# Designing a nanobody against ADP ribosylation factor 3

Our target is ADP ribosylation factor 3: MGNIFGNLLKSLIGKKEMRILMVGLDAAGKTTILYKLKLGEIVTTIPTIGFNVETVEYKNISFTVWDVGGQDKIRPLWRHYFQNTQGLIFVVDSNDRERVNEAREELMRMLAEDELRDAVLLVFANKQPPSHHPPSHHPPSPTPPHPAHPILTPLPTPHRHSPQPPLIPPQDLPNAMNAAEITDKLGLHSLRHRNWYIQATCATSGDGLYEGLDWLANQLKNKK

Our starting nanobody, numbered sequentially along its chain: QVQLVESGGGVVQPGRSLRLSCAASGSISSIYVMGWYRQAPGKQRELVASIYIGTGSTNYADSVKGRFTISRDNSKNTMYLQMNSLKPEDTAVYYCYALMERYSGGSTIGVDSYWGQGTQVTVSS

Computed backbone of the complex, before any changes:
């Protein structure tokens, strides 16, 4: 094992064939995460136009990745990949408030599939860099939404020398949702009989991927 | 530690109103989300309404939009759910909840949830 993620999966190697699905809306960061795992060559398969599947085979474990939210007529093709699936990773873009309800709907449709009823759910609340402009204000320390007040402003934020304090939070607040907000907007606490966990990640830096996969591997190790 | 205490449940006729209250105490400064779930007999619990502490924005289940209003009184650390135009299908145990992020070494390692004991709402003629 040449990398830390392969080492996390060590207890799962040599068992029956296993698939881990990683899904989410387009542009959620799934391919970046798959590259960061460094578990092998990414093979792209296109079963039909508009359905792209990325797969990494690692020993007896298959990581299989696609975008949800496509046309309904593509969904029957997804069932091919539900066999032997014991883990489901659902990736949400923490900056994409406009589509979080769509993400919730797609997640719930996946979880309703009979062949996935026993799959363990890992949610990655993935923080991505802005695609247009940098945020208008960054704190000088690495205190994004992880301190006690991660969404509004870092607690040690230097106050701009404004002539008066803000009376209402400005509408230019960072767009990122923290893990607690994503937990709520996805309705994760309505899930019964589902083993689930949420982890904040930054796919480009790799932050949070180890912790999320460690949880997932431990849950899959304990499945009999 | 967060403690949540609900009140305001009861038996009402269809079309009437109730107001639920949830008083929060303890280490409440790190709460990012508060809201209500409900569970009817034989059903999964479902999200009813949420309020996001930092932004003040709200979220509602489709089944209650336009009828229910969630609000918060910061001075009393109390959250409210105003339930108007009640229907028999609103009959459930209503649970107040609060969410905060768990940190270790400056990184989020999970989300902690805290729940009240539940308060019964029964809508029947």
């Amino acid at each position: 094992m040449g990398n830390i993620f392969g080492n996390l999966l060590k207890s799962l190697i040599g068992k029956k064939e296993m698939r881990i699905l990683m899904v989410g809306l387009d542009a959620a960061g799934k391919t970046t995460i798959l590259y960061k795992l460094k578990l092998g060559e990414i093979v792209t398969t296109i079963p039909t136009i508009g359905f792209n599947v990325e797969t990494v085979e690692y020993k007896n474990i298959s990581f299989t990745v696609w975008d949800v939210g496509g046309q309904d007529k593509i969904r029957p093709l997804w069932r091919h990949y539900f066999q032997n699936t014991q883990g489901l990773i659902f990736v949400v873009d923490s900056n994409d408030r406009e589509r979080v309800n769509e993400a919730r709907e797609e997640l719930m449709r996946m979880l309703a599939e009979d062949e996935l009823r026993d799959a363990v759910l890992l949610v990655f609340a993935n923080k991505q860099p802005p695609s247009h402009h940098p945020p208008s204000h960054h704190p000088p320390s690495p205190t994004p939404p992880h301190p006690a007040h991660p969404i509004l402003t870092p607690l040690p934020t230097p106050h701009r020398h404004s002539p008066q304090p803000p009376l209402i939070p400005p509408q230019d607040l960072p767009n990122a949702m923290n893990a607690a907000e994503i937990t709520d907007k996805l309705g994760l606490h309505s899930l019964r009989h589902r083993n689930w966990y949420i982890q904040a990640t930054c796919a480009t830096s790799g932050d949070g991927l180890y912790e999320g996969l460690d949880w997932l591997a431990n849950q899959l190790k304990n499945k009999k | 530690q967060v403690q949540l205490v609900e009140s305001g449940g009861g038996v009402v006729q269809p079309g009437r109103s109730l107001r639920l209250s949830c008083a929060a105490s303890g280490s409440i400064s790190s709460i990012y989300v508060m809201g209500w779930y409900r569970q009817a007999p034989g059903k999964q619990r479902e999200l009813v309404a949420s309020i996001y502490i930092g932004t003040g924005s709200t979220n509602y289940a489709d089944s209650v939009k336009g009828r229910f209003t969630i609000s918060r009184d910061n001075s009393k650390n109390t959250m409210y759910l105003q339930m108007n135009s009640l229907k028999p299908e609103d009959t459930a145990v209503y649970y107040c909840y609060a969410l905060m992020e768990r940190y270790s070494g400056g990184s989020t390692i999970g989300v902690d949830s805290y729940w009240g004991q539940g308060t019964q709402v029964t809508v029947s003629s």

Everything we say here about structures and binding comes from computed predictions, not measurements.

## 1. Gly54Arg and Tyr103Pro

Let's begin with the starting nanobody as our template. Together, Gly54Arg in CDR2 and Tyr103Pro in CDR3 are predicted to hurt binding badly. Neither original residue touches the target consistently, and the variant cannot be placed reliably, so the contacts offer no explanation.

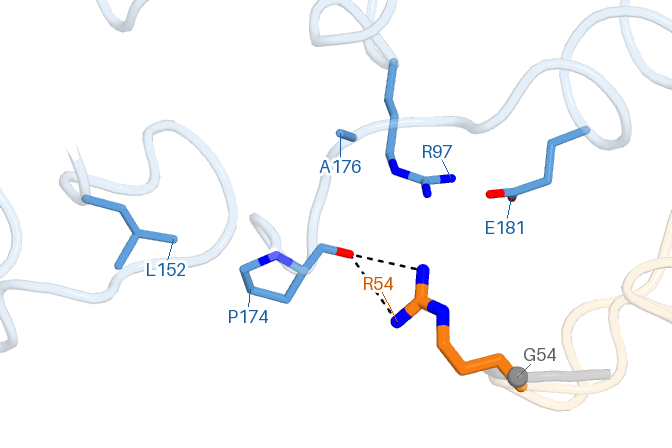
Here is Gly54Arg, with the old residue gray, the new one orange, and target residues, including Arg97 and Glu181, blue. Throughout, dashed lines are the polar contacts of just the one model drawn; some don't hold up in repeat predictions, and the text doesn't count them.

## 2. Leu99Val and Thr108Tyr

Modeling suggests that, with Leu99Val and Thr108Tyr in CDR3, the binder loses much of its affinity. In the template, Leu99 nestles against the target's Ala180, Thr183, Asp184 and His189, while Thr108 makes a backbone hydrogen bond to target Gln199. The variant finds no convincing position. Valine may be too short here, but we cannot separate the two changes.

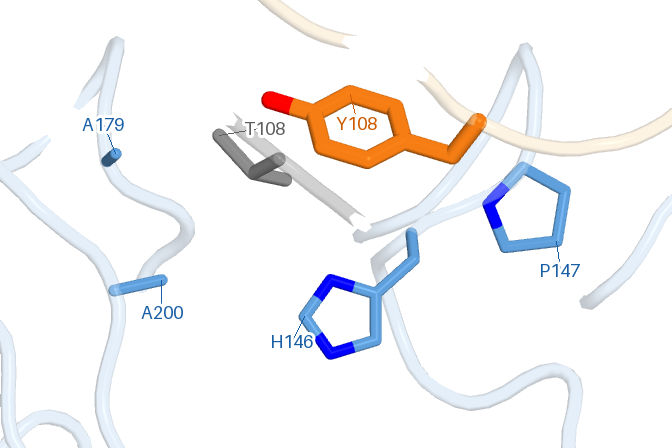
Thr108Tyr is laid onto the template's pose, near target Ala179 and Ala200.

## 3. Asn59Asp and Thr108Arg

Asn59Asp and Thr108Arg leave the predicted hold on the target far looser. The binder sits differently: position 108 trades target Gln199 for His189 and Trp196, and position 59, in CDR2, grazes target Arg192 and His193 instead of Asp184. Notice that the arginine makes new hydrogen bonds and the design still fares worse.

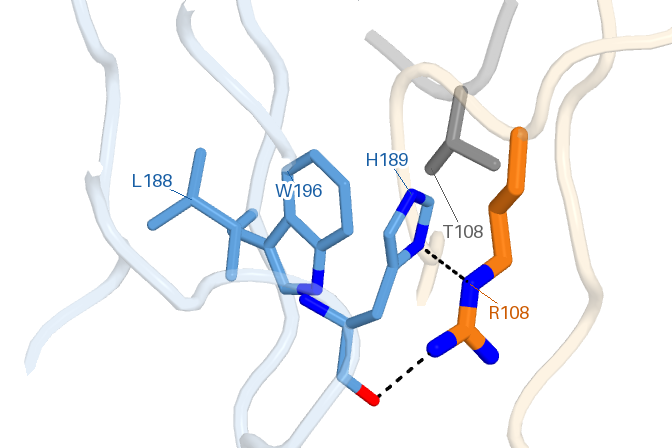
Thr108Arg appears beside target His189 and Trp196, with the old binder laid onto the new pose.

## 4. Thr108Pro and Ile109Ser

In predicted binding, Thr108Pro with Ile109Ser makes the binder superior to the template. The old residues make backbone hydrogen bonds to target Gln199 and Tyr197. Now the binder shifts: Pro108 brushes target Ala200, and Ser109 bonds with that alanine, backbone to backbone. Binder Arg102 also gains a hydrogen bond to target Tyr197. Perhaps the loop fits this strand better, and we carry both changes forward.

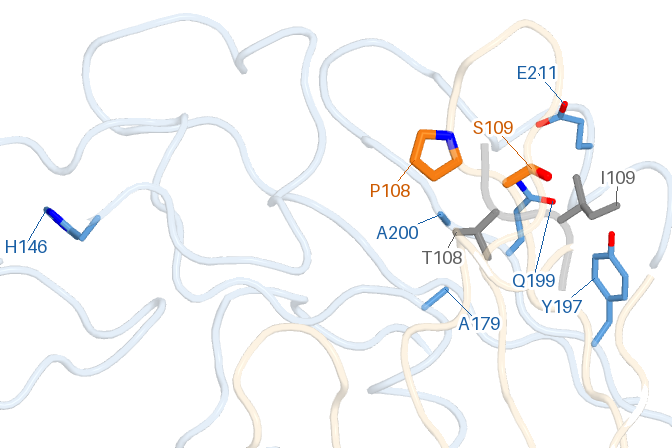
We see Thr108Pro and Ile109Ser with target Tyr197, Gln199 and Ala200.

## 5. Met100Gln

In our computational screen, Met100Gln is predicted to weaken binding greatly. This CDR3 methionine only skims target Ala180, yet with glutamine that contact disappears and the binder sits differently. So small a contact hardly explains the loss; the hydrophobic methionine may help shape the loop.

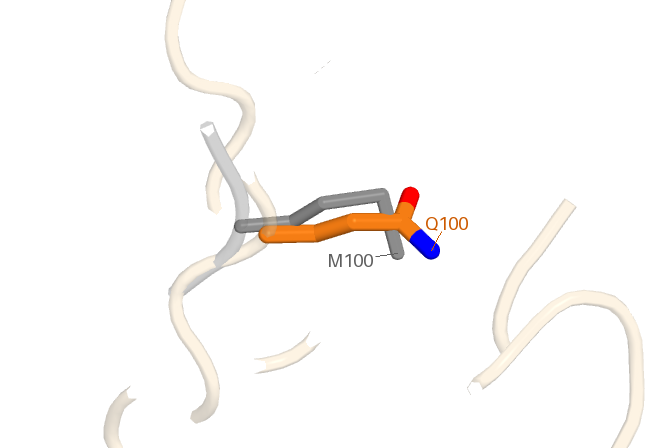
Met100Gln is shown with the old binder laid onto the new pose and no target residue close enough to draw.

## 6. Met100Gln and Ser107Lys

Pairing Met100Gln with Ser107Lys is expected to hurt binding severely. The template's Ser107 has no lasting target contact, and the variant yields no trustworthy arrangement. Since Met100Gln does comparable damage alone, this round tells us little about the lysine.

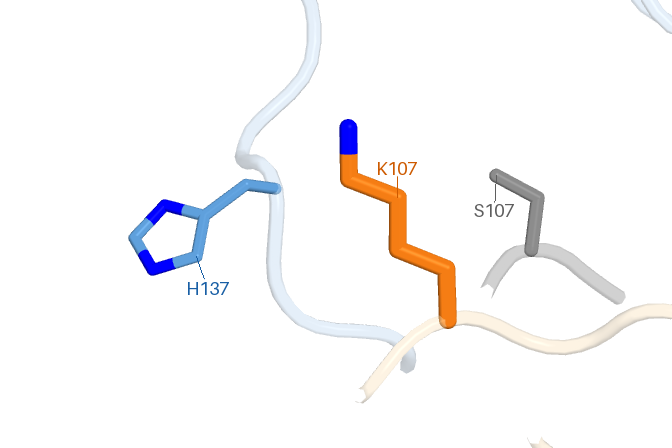
Ser107Lys is laid onto the template's pose, near target His137.

## 7. Tyr32Asp and Tyr103Lys

Modeling suggests that, with Tyr32Asp and Tyr103Lys, the binder gains affinity. In CDR1, Tyr32 rests against target Asn178 and Ala180. Aspartate keeps the alanine contact and hydrogen-bonds to the asparagine, a natural partner for a carboxylate. Elsewhere, binder Glu101 settles against target Ala179, while binder Arg102 loses its bond to target Tyr197.

Position 103 stays free of steady contacts either way, so it is tempting to credit the aspartate, but we never see it alone. Both changes join the template.

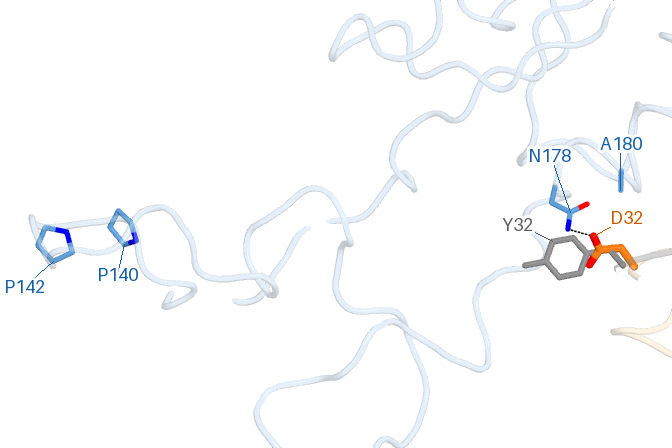
Tyr32Asp is shown beside target Asn178 and Ala180.

## 8. Val33Asn and Tyr52Gln

Val33Asn and Tyr52Gln leave the modeled grip much looser. Like valine, Asn33 touches target Ala180 and Asp184, and it adds a hydrogen bond to the latter. But look at CDR2. Tyr52 lies across the target's helical Glu181, Asp184 and Lys185 and hydrogen-bonds to Asp184, whereas glutamine reaches only Glu181. Binder Leu99 also loses touch with Asp184. The new contacts apparently cannot replace that broad packing.

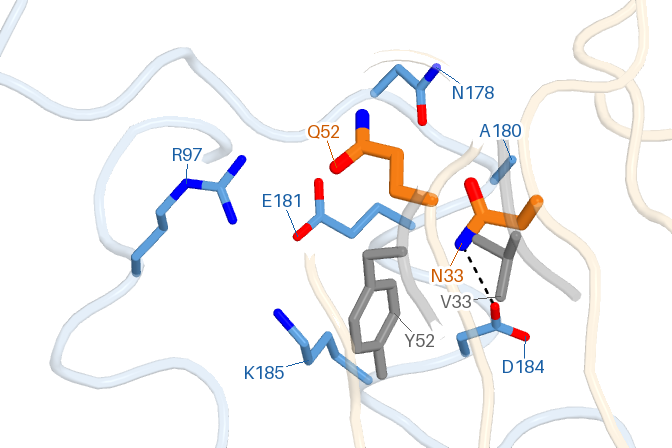
Val33Asn and Tyr52Gln appear with target Ala180, Glu181, Asp184 and Lys185.

## 9. Tyr52Val and Glu101Asp

In computed binding, Tyr52Val with Glu101Asp makes the binder inferior to the template. Valine, too, keeps only target Glu181. The shorter Asp101 adds a hydrogen bond to the backbone of target Ala180 but stops packing against Ala179. Further away, binder Gln44 lets go of target Ser190. Either change could be responsible, though the missing ring is again a suspect.

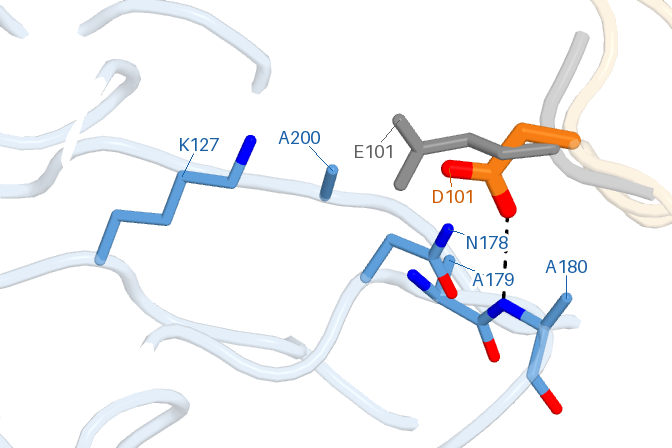
Here is Glu101Asp near target Asn178, Ala179 and Ala180.

## 10. Ser107Lys

In our screen, Ser107Lys alone is predicted to strengthen binding. Where serine has no steady partner, the long, positive lysine reaches Asp207 in a target loop and forms a salt bridge, the likely source of the gain. Binder Arg102 recovers its bond to target Tyr197, although binder Ser109 loses a backbone bond to target Gln199. So Met100Gln evidently masks a useful change in round 6. We keep the lysine.

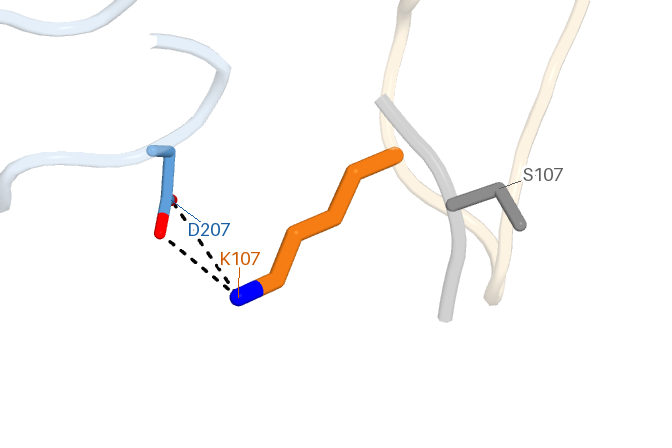
Ser107Lys appears beside target Asp207, with the old binder laid onto the new pose.

## 11. Ser109Asn

The Ser109Asn change is predicted to be roughly neutral for binding. Asparagine gives up the backbone pairing with target Ala200 and bonds to target Tyr197, which binder Arg102 releases. Meanwhile, binder Pro108 engages target Gln199 and Ala200. It looks like an even trade, and the template keeps serine.

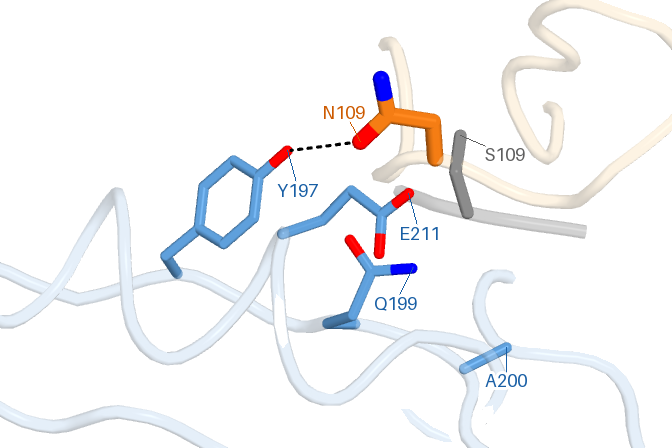
We see Ser109Asn with target Tyr197, Gln199 and Ala200.

## 12. Tyr52Arg and Val111Ile

Modeling suggests that, with Tyr52Arg and Val111Ile, affinity falls sharply. Isoleucine keeps valine's contacts with target Ala179, Ala180 and Ile198. Arginine forms a salt bridge with target Glu181, but it abandons Asp184 and Lys185 and approaches the target's positive Arg97. Lost packing and repulsion plausibly outweigh the bridge.

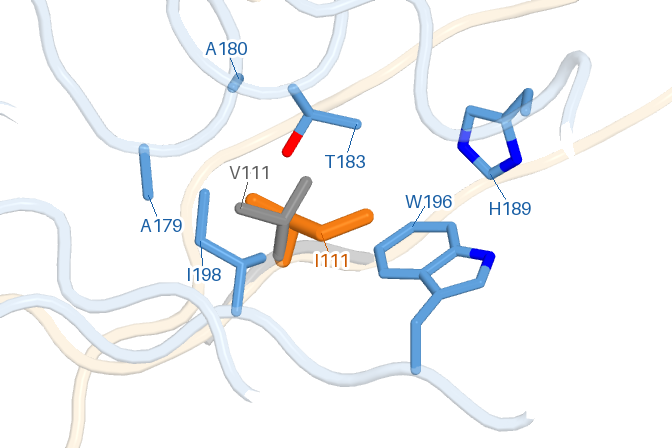
Val111Ile is shown among target Ala179, Ala180, Thr183 and Ile198.

## 13. Tyr52Asp

Tyr52Asp leaves the predicted hold looser than the template's. Now we see this position in isolation: aspartate loses the tyrosine's contacts and puts a negative charge near target Glu181. Repulsion may contribute, but all four replacements lose target Asp184 and Lys185, which suggests that the ring's coverage and hydrogen bond are what matter.

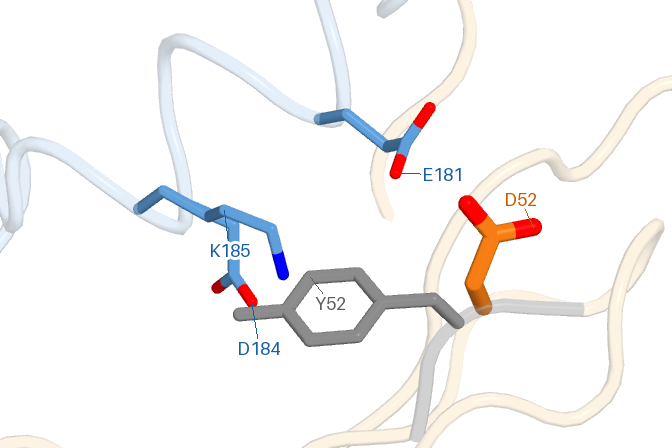
Tyr52Asp appears with target Glu181, Asp184 and Lys185.

## 14. Glu101Gln and Val111Ile

For expected binding, Glu101Gln with Val111Ile puts the binder on par with the template. Glutamine still touches target Asn178 and bonds to the backbone of Ala179, so the charge seems dispensable. Isoleucine adds target Thr183 to valine's contacts. Its being tolerated here points toward the arginine as the trouble in round 12. We adopt neither change.

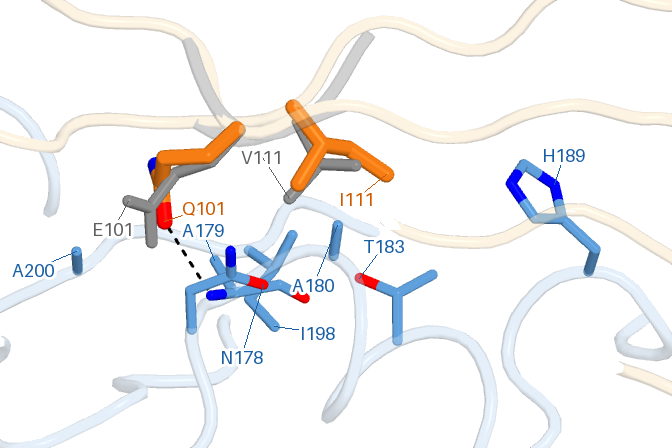
Glu101Gln and Val111Ile are shown with target Asn178, Ala179, Thr183 and Ile198.

## 15. Ser50Phe

In our screen, Ser50Phe is predicted to weaken binding drastically. This small CDR2 serine hydrogen-bonds to target Asp184. With phenylalanine, no dependable complex emerges; presumably the ring both removes that bond and crowds the site.

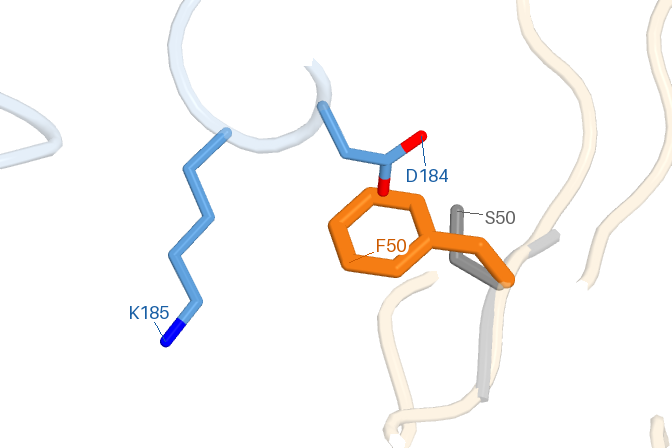
Ser50Phe is laid onto the template's pose, beside target Asp184 and Lys185.

## What this target wants

Our best design comes from round 10 and is predicted to bind far better than the start. It carries Tyr32Asp, Tyr103Lys, Ser107Lys, Thr108Pro and Ile109Ser.

Here is its sequence: QVQLVESGGGVVQPGRSLRLSCAASGSISSIDVMGWYRQAPGKQRELVASIYIGTGSTNYADSVKGRFTISRDNSKNTMYLQMNSLKPEDTAVYYCYALMERKSGGKPSGVDSYWGQGTQVTVSS

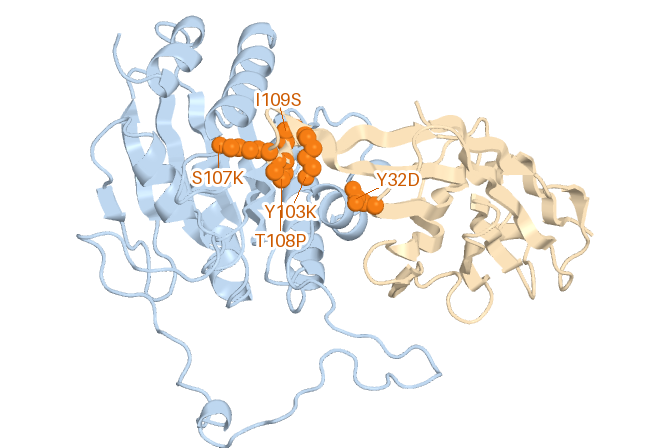
The whole final complex shows the target in pale blue, the binder in pale orange and the changed side chains as orange spheres.

So what do the predictions favor? At the center, they favor surrounding target Asp184 with hydroxyl groups from the binder's small Ser50 and aromatic Tyr52 and Tyr97. The binder's hydrophobic Val33, Leu99 and Val111 cover the helix around target Ala180, while its framework Tyr37, Gln44, Arg45 and Trp115 meet target His189 and Ser190.

Around that core, they favor a binder with lysine at 107 facing target Asp207, proline at 108 with serine or asparagine at 109 along the target's strand, and a hydrogen-bonding side chain at 101. They also favor Asp32 beside target Asn178, at least together with binder Lys103.

And they caution against adding bulk at binder position 50, putting glutamine at 100, or trading away Tyr52, even for a salt bridge.